# Fitting an antibody Fv to a heavy-metal-associated domain

The binder covers a largely helical surface on a heavy-metal-associated domain-containing protein from a Gemmatimonadales bacterium. The patch takes in parts of two helices, nearby loops and a stretch of strand, mixing charged side chains with alanines and prolines. Every structure and effect here is computed, and none is measured.

Target sequence: MRKLTLHITGMTCGHCLHAVNSALVEKPGVRLESLRMGRAVVSYDEQAIEPSAIERMIADAGYPATASPADDGAAEEAV

Starting Fv: VH: QVQLQQPGADLVRPGVSVKLSCKASGYTFTSSYFNWVKQRPGQGLEWIGMINDYNGKTRLSQKFKDKATLTVDKSSSTAYMQLSSPTSEDSAVYYCARDDGRSVLLDYWGQGTLVTVSA VL: DIVLTQSPASLTVSLGQRATISCRASKSLKSYYGYSLEWYQQKPGQPPKLLIYRASNLASGIPARFSGSGSRTDFTLTINPVEADDVATYYCQQYHNGIVTFGGGTKLEIK

In silico complex, binder last:
């Protein structure tokens, strides 16, 4: 499993966590690890899904998502 | 292997709505997208929109928002596109295309349905 | 929506020559994981076929004489050497925020 950090816009309330998590549980091989205002970390099986498809799934929940440039939380081994 | 089946042709009277189908088979999971693409004779490709095969969420290009309606029957893995109030400008080949749920790439294309709107 | 402008609209080359097709995006296609820019080949009477994905990756079963390059807004499909089987129309395509757009197409002919 690999980690992906995403910047998410439009997160203003508690509904966001449930909406994003619900969108991701539809797909085996993806799991929400953390969600803070404006930032999500997901684990994914790179053989099952690619980052662009993960971005699309979160956007379908109403929250446009973009993989972040390497900030401190983008370290591949920051578990 | 993913296969997309479309009827080869459909003859349509002006103003009478038509519903095109695209049946997918040969894939092992859901939550991917059916995309619809229009191509008039001798013209380029125009993206119409896409629909998620699991939750039915849709995105339409602005040009087609009032022309096309996308639906899906997830139990049969069949996508539908309804064209409202067809005119001669709607005469085209309509392709469905989809990814395999792993990526956003349009790897799989149907053979297209030739829609002819009689004058 | 991101507009993709292809040039030239048509291109005639001799067998064995290099063909170069351009696609320009109205805004940068750069993302964390690369570029969402695809190239398709379409022969008459057939659906489009994927050639190149994420700007520079060769799709499965596609000959190595096809290649893609470019960055940000300017992308190129190169066919070298051109063979008779390459007579087709070529399209670039992008995906951004749930919206797909295609370039206008480039028709390749052999003289």
């Amino acid at each position: 499993m690999r980690k992906l950090t995403l910047h998410i816009t439009g997160m203003t309330c508690g509904h966001c966590l449930h909406a994003v998590n619900s969108a991701l549980v539809e797909k085996p091989g993806v799991r929400l690890e953390s969600l803070r205002m404006g930032r999500a970390v997901v684990s994914y099986d790179e053989q099952a899904i690619e980052p662009s498809a993960i971005e699309r799934m979160i956007a379908d929940a109403g929250y446009p998502a973009t993989a972040s440039p390497a900030d401190d939380g983008a370290a591949e081994e920051a578990v | 292997q993913v296969q997309l089946q479309q009827p080869g042709a459909d003859l349509v009277r002006p103003g009478v709505s038509v519903k095109l189908s695209c049946k997918a088979s040969g894939y092992t999971f859901t939550s991917s997208y059916f995309n619809w693409v229009k191509q008039r004779p001798g013209q380029g490709l125009e993206w119409i929109g896409m629909i998620n095969d699991y939750n039915g969420k849709t995105r339409l290009s602005q040009k087609f928002k009032d022309k096309a309606t996308l639906t899906v029957d997830k139990s049969s893995s069949t996508a539908y596109m309804q064209l409202s109030s067809p005119t001669s400008e709607d005469s085209a080949v309509y392709y469905c295309a989809r990814d395999d749920g792993r990526s956003v790439l349009l790897d799989y294309w149907g053979q297209g349905t030739l829609v002819t709107v009689s004058a | 929506d991101i507009v993709l402008t292809q040039s030239p609209a048509s291109l005639t080359v001799s067998l064995g020559q290099r063909a170069t097709i351009s696609c320009r995006a109205s805004k940068s296609l750069k993302s964390y994981y690369g570029y969402s820019l695809e190239w398709y080949q379409q022969k008459p009477g057939q659906p489009p076929k994927l050639l190149i994905y994420r700007a520079s990756n060769l799709a499965s079963g596609i000959p190595a004489r096809f290649s893609g390059s470019g960055s940000r807004t300017d992308f190129t499909l190169t066919i070298n050497p051109v063979e008779a089987d390459d007579v087709a129309t070529y399209y670039c395509q992008q995906y951004h925020n749930g919206i797909v757009t295609f370039g206008g197409g480039t028709k390749l002919e052999i003289k």

Binder residues carry HC (heavy chain) or LC (light chain), and unprefixed residues belong to the target. Numbering is sequential along each chain and follows no antibody scheme.

At the start, the HC touches E26, the loop at A48 and E50, and the helix bearing S52, R56 and D60, with HC D99 forming a salt bridge to R56. The LC covers P51, S52, E55, S68 and P69, and LC R54 pairs with E50. Each mutant is built on the running best, initially this design.

## 1. HC R102H

If HC R102H is tested, it is expected to come out behind the running best. In CDR-H3, HC R102 rests against A48 and shares a main-chain hydrogen bond with E50. With histidine, no reliable binding arrangement emerges. A short, mostly neutral ring may suit this acidic loop less well than a long, positive side chain.

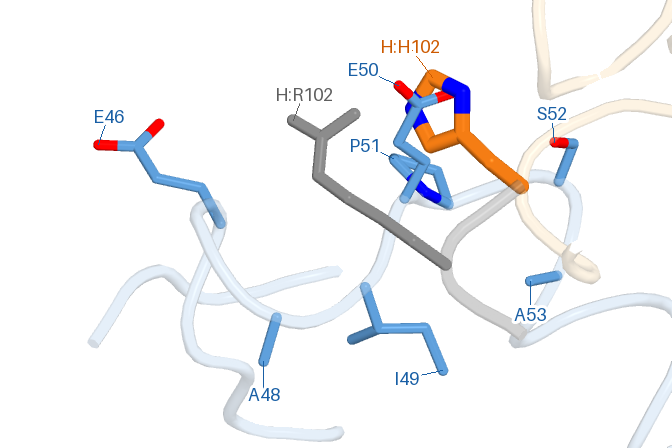
HC R102H laid onto the earlier pose near A48, I49 and E50, with the old side chain gray, the new one orange and target residues blue. Here and below, any dashes link polar atoms that lie close in one sampled model; the text counts only contacts that most of the models share.

## 2. HC R102K

The predicted effect of HC R102K is unfavorable for binding. Lysine keeps the charge and much of the reach, yet this mutant also fails to settle on the target. Positive charge alone appears insufficient in this background, and the contacts do not reveal why.

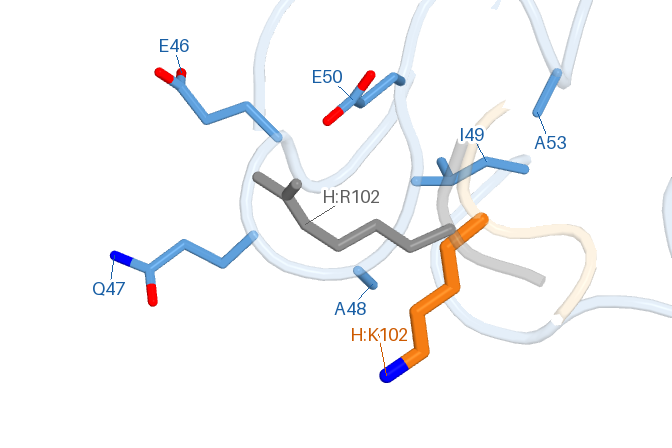
HC R102K beside target Q47, A48, I49 and E50.

## 3. LC S31R + LC Y32F

The binder with LC S31R + LC Y32F is a stronger predicted hit than the running best. In CDR-L1, LC S31 has no lasting contact, whereas arginine reaches E55 and forms a salt bridge. LC F32 keeps the tyrosine's contacts with S68 and P69 and adds L4, P51 and A67, a mostly nonpolar patch that plausibly suits a ring without a hydroxyl. Elsewhere, HC N55 gains a hydrogen bond to E26 and HC Y33 packs against D60. Neither change is isolated, and both carry forward.

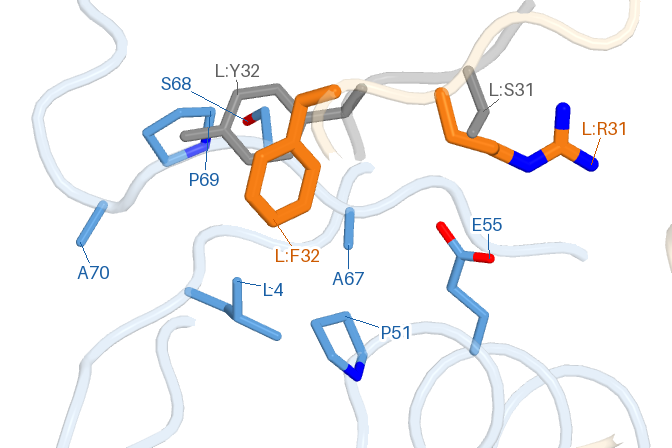
LC S31R and LC Y32F with target L4, P51, E55, A67, S68 and P69.

## 4. HC Y33L + HC G101L + HC R102H + LC Y95W

The modelled effect of HC Y33L + HC G101L + HC R102H + LC Y95W on binding is strongly negative. No trustworthy complex remains. In the running best, HC Y33 lies against R56 and hydrogen-bonds to D60, a bond leucine cannot make. The backbone of HC G101 bonds to K27, HC R102 engages the loop from E46 to E50, and LC Y95 touches R56. Lost polar contacts and added bulk could both contribute.

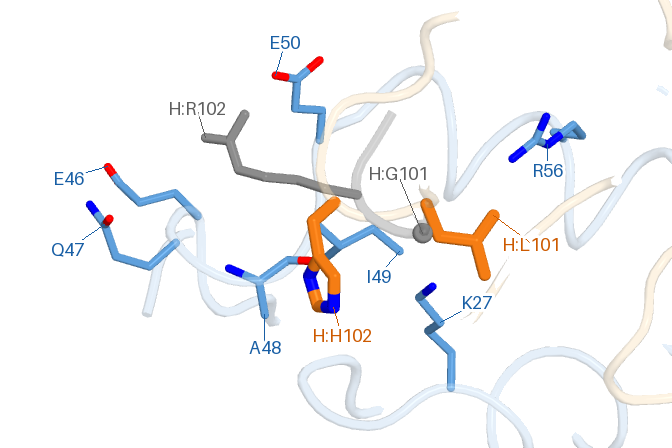
HC R102H and HC G101L laid onto the earlier pose, near target K27, Q47, A48, E50 and R56.

## 5. HC S31Y

For HC S31Y, predicted binding to the target is higher. The CDR-H1 serine only grazes E26 and K27, while tyrosine packs against both and reaches M57. Its ring probably fills spare room along the methionine and the nonpolar stems of the charged residues. HC S103 also gains contact with E50. The gain comes despite the loss of backbone bonds from HC T30 and HC G101 to K27, and of HC K57 packing against D60. The tyrosine stays.

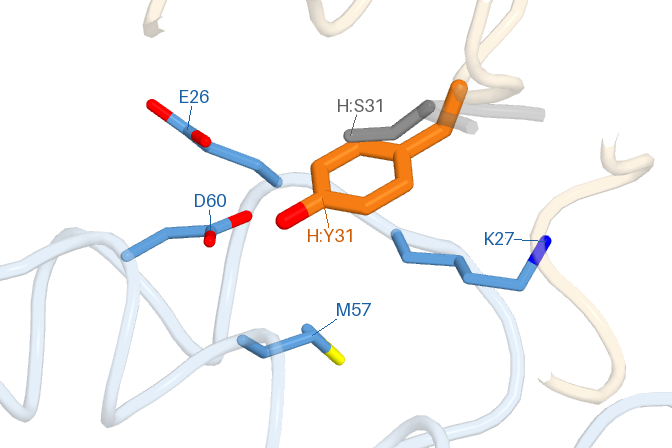
HC S31Y with target E26, K27, M57 and D60.

## 6. HC N55K + HC V104S

If HC N55K + HC V104S is tested, it should fall behind the running best, according to the prediction. In CDR-H2, HC K55 gives up the asparagine's hydrogen bond to E26. It still touches E26, but bonds to the backbone of S22 and forms no salt bridge. HC S104 replaces valine's packing against S52 and R56 with a hydrogen bond to S52, and HC S103 slips off E50. The new polar contacts, including some elsewhere, apparently do not repay these losses.

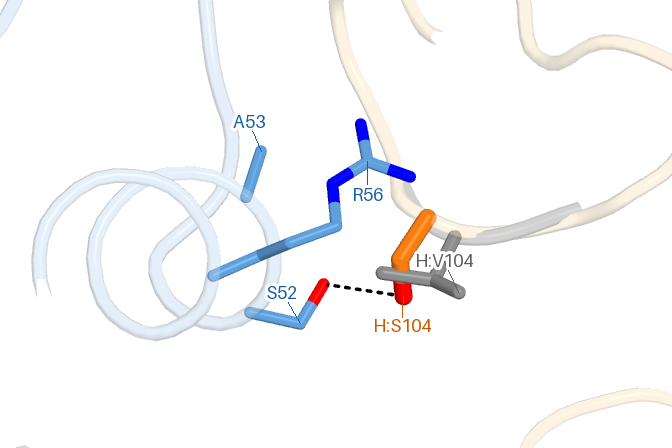
HC V104S with target S52, A53 and R56.

## 7. HC R102K

This time, the computed effect of HC R102K is about neutral for binding. Lysine reproduces the arginine's contacts: a hydrogen bond to the Q47 backbone, packing against A48 and the main-chain bond with E50. The same change costs ground in mutant 2, so the contacts gained since then may hold the Fv well enough to tolerate it. The running best keeps arginine.

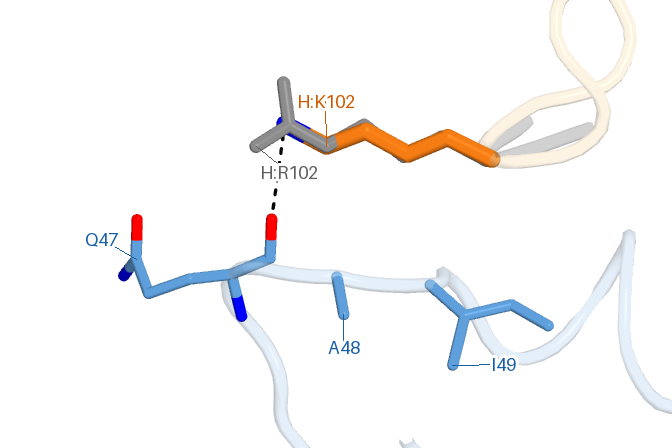
HC R102K beside target Q47, A48 and I49.

## 8. HC Y33R + HC D99K + HC R102L + HC S103T

The binder with HC Y33R + HC D99K + HC R102L + HC S103T is predicted to be a far weaker hit than the running best. Its position on the target becomes uncertain. HC Y33 and HC D99 both meet R56, so making them positive removes a salt bridge and probably introduces repulsion. Leucine cannot supply the side-chain bond to Q47, and threonine adds a branch against E50. The charge clash is a plausible cause, though it is not isolated.

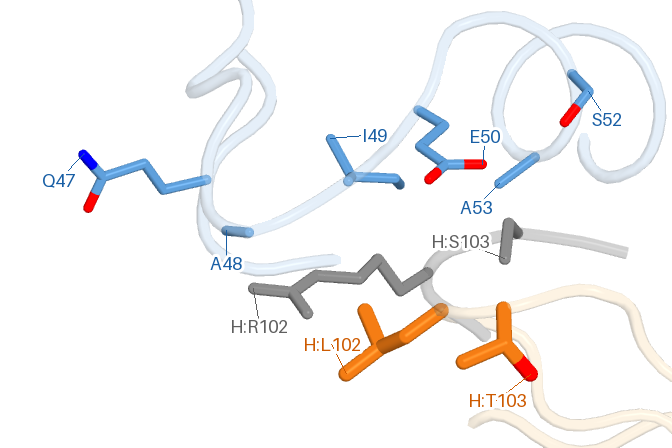
HC R102L and HC S103T with target Q47, A48, E50 and S52.

## 9. HC Y54E + HC R59K + HC G101H + HC S103G

The effect of HC Y54E + HC R59K + HC G101H + HC S103G on predicted binding is sharply negative. The model finds no dependable placement. HC Y54 lies against E26, where glutamate would bring like charges together. HC G101 sits close to K27, I49, A53 and R56 and may lack room for a ring. HC S103G removes the side chain touching E50, while HC R59 only brushes A59 and D60 beforehand. The loss cannot be assigned to one change.

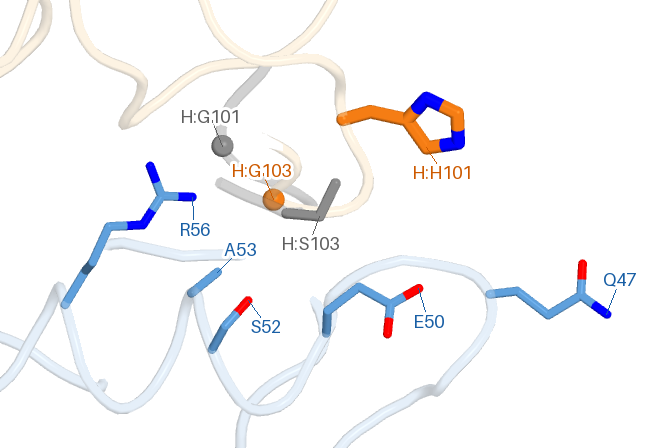
HC S103G and HC G101H with target E50, S52, A53 and R56.

## 10. HC N55F + HC R59K + HC R102F + LC F32W

For HC N55F + HC R59K + HC R102F + LC F32W, computed binding is lower. HC F55 trades the E26 hydrogen bond for packing against A23, D60 and A61, and HC K59 has no stable contact. HC F102 keeps the main-chain bond with E50 but leaves Q47 and A48 for K27, P28 and I49. LC W32 gains P51 and loses S68. The rings find surfaces to cover, but this seems not to offset the lost hydrogen bonds.

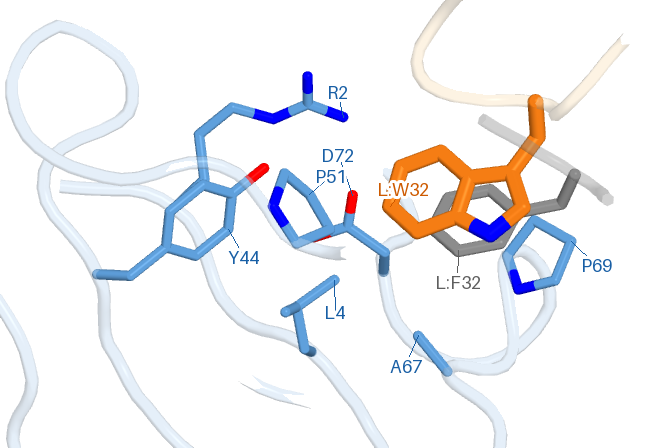
LC F32W with target L4, P51, A67 and P69.

## 11. HC K57R + HC R102K + LC Y95D + LC V100S

If HC K57R + HC R102K + LC Y95D + LC V100S is tested, it is predicted to finish ahead of the running best. HC K57 only skims D60 and A61, whereas arginine packs against both and forms a salt bridge with E26. Nearby, HC R59 now pairs with D60, and LC N97 touches A59. HC K102 holds A48 and the E50 backbone but drops the bond to Q47.

In CDR-L3, LC D95 gives up the tyrosine's contact with R56, and LC position 100 makes no steady contact with either side chain. The new charge pairs offer a likely explanation, but credit belongs to the set. All four changes carry forward.

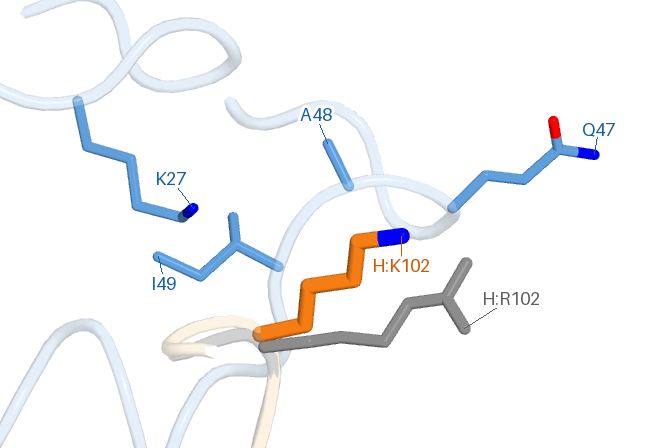
HC R102K with target K27, Q47, A48 and I49.

## 12. LC Y35N

The expected effect of LC Y35N is roughly neutral for binding. Neither side chain holds a contact with the target. Elsewhere, LC F32 picks up P51 and LC N97 picks up P64, while HC R57 loses its E26 salt bridge and HC R59 its packing against D60. Either these shifts balance, or that bridge is not essential by itself. The tyrosine is retained.

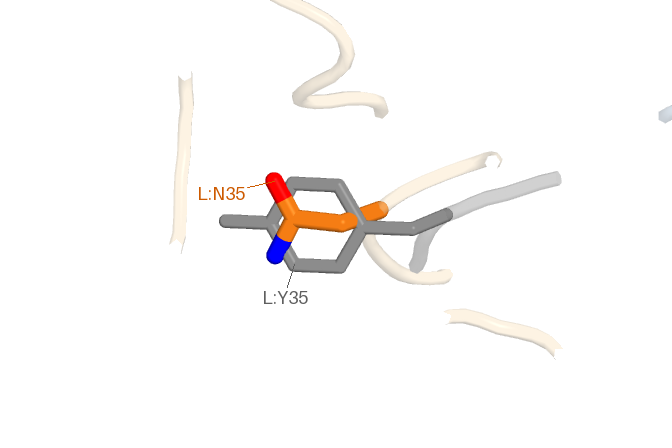
LC Y35N, with no target residue near enough to be drawn.

## 13. LC F32W + LC G98Q

The binder with LC F32W + LC G98Q is a much weaker predicted hit than the running best. Tryptophan keeps A67, S68 and P69, adds P51 and hydrogen-bonds to the A67 backbone. Glutamine packs against R56 and A59, where glycine only grazes R56. The HC gains hydrogen bonds around A59 and D60, but HC Y31 loses K27, HC M50 loses R56 and HC N55 loses its bond to E26. The added bulk may shift the whole Fv, though the contacts do not explain so large a drop.

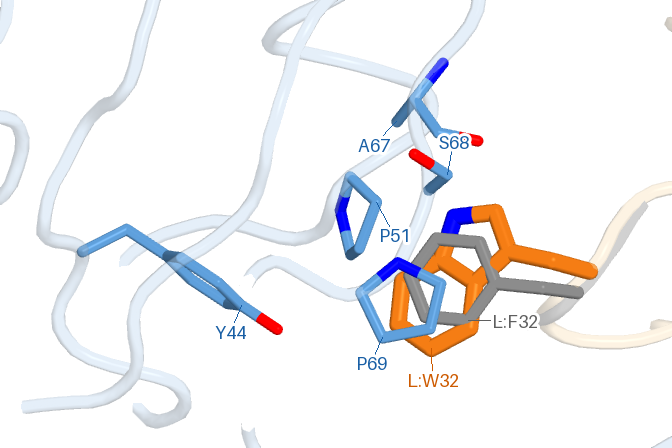
LC F32W with target P51, A67, S68 and P69.

## 14. HC Y33S + HC K102P

The computed effect of HC Y33S + HC K102P on binding is strongly negative. No convincing complex results. Serine lacks the ring that covers R56 and is probably too short to bond to D60. Proline restricts the backbone and has no amide hydrogen, which could disrupt the main-chain pairing of HC K102 with E50, along with its packing against A48. Either change might be responsible.

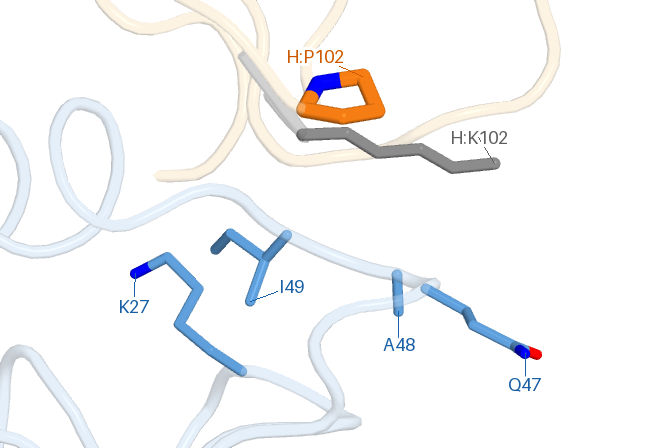
HC K102P near target K27, Q47, A48 and I49.

## 15. HC R57K + LC Y33L

For HC R57K + LC Y33L, modelled binding is lower. Lysine returns to a glancing contact with D60 and A61, without the E26 salt bridge. LC Y33 lies across P51, S52 and E55 and hydrogen-bonds to E55, while leucine touches only E50 and P51. LC N97 also loses a bond to the A65 backbone. Since mutant 12 tolerates losing the E26 bridge, the missing tyrosine may matter here, but it is not tested alone.

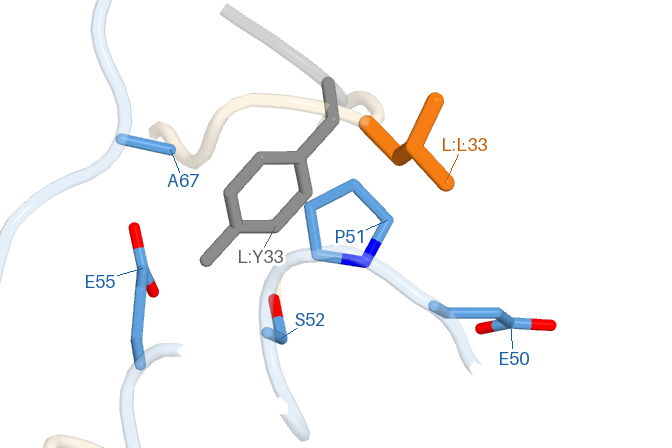
LC Y33L with target E50, P51, S52 and E55.

## 16. HC S103N + LC N97Q

If HC S103N + LC N97Q is tested, it is expected to trail the running best. HC S103 packs against E50, while the larger asparagine only brushes E50 and R56. LC N97 touches A59 and bonds to the A65 backbone, and glutamine does neither. HC R57 also loses E26 and A61. LC position 97 may need its amide at just the right reach, although the pair is not separated.

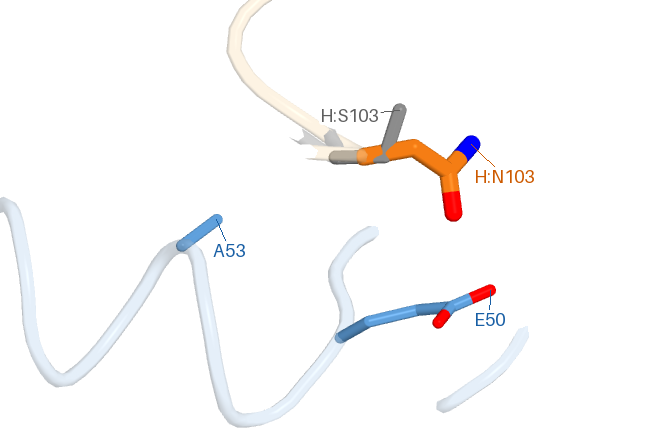
HC S103N with target E50 and A53.

## What the target wants from a binder

The overall best is mutant 11, carrying HC S31Y + HC K57R + HC R102K + LC S31R + LC Y32F + LC Y95D + LC V100S. Its predicted binding is far better than the start's, and its modelled interface is moderately confident.

Final Fv: VH: QVQLQQPGADLVRPGVSVKLSCKASGYTFTYSYFNWVKQRPGQGLEWIGMINDYNGRTRLSQKFKDKATLTVDKSSSTAYMQLSSPTSEDSAVYYCARDDGKSVLLDYWGQGTLVTVSA VL: DIVLTQSPASLTVSLGQRATISCRASKSLKRFYGYSLEWYQQKPGQPPKLLIYRASNLASGIPARFSGSGSRTDFTLTINPVEADDVATYYCQQDHNGISTFGGGTKLEIK

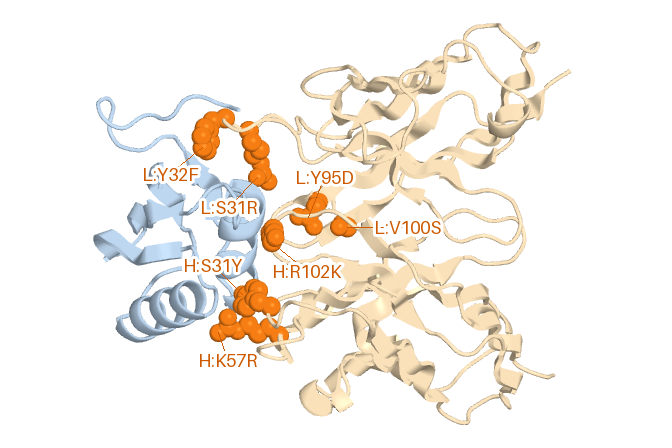
The final complex, with the target pale blue, the binder pale orange and side chains that differ from the start as orange spheres.

The predictions favor complementary charges: HC R57 at E26, HC R59 at D60, LC R54 at E50, LC R31 at E55 and the acidic HC D99 at R56.

They also favor aromatic rings of moderate size. HC Y31, the only improvement isolated by a single change, covers E26, K27 and M57. HC Y33 and LC Y33 combine packing with hydrogen bonds to D60 and E55, respectively. HC Y54 lies against E26, and LC F32 covers A67 to P69.

HC position 102 does best with arginine or, in the improved background, lysine, while its main chain pairs with E50. The best design also keeps short amides at HC N55 and LC N97, a small side chain at HC S103, and nonpolar packing from HC M50 and HC V104 against R56.

The predictions argue against histidine at HC 102. Evidence from combined changes also cautions against proline there, like charges facing R56 or E26, replacing the tyrosine at position 33 of either chain, tryptophan at LC 32, and bulk at HC G101 or LC G98. Extra local contacts can come with lower predicted binding, so each change needs judging across the whole interface.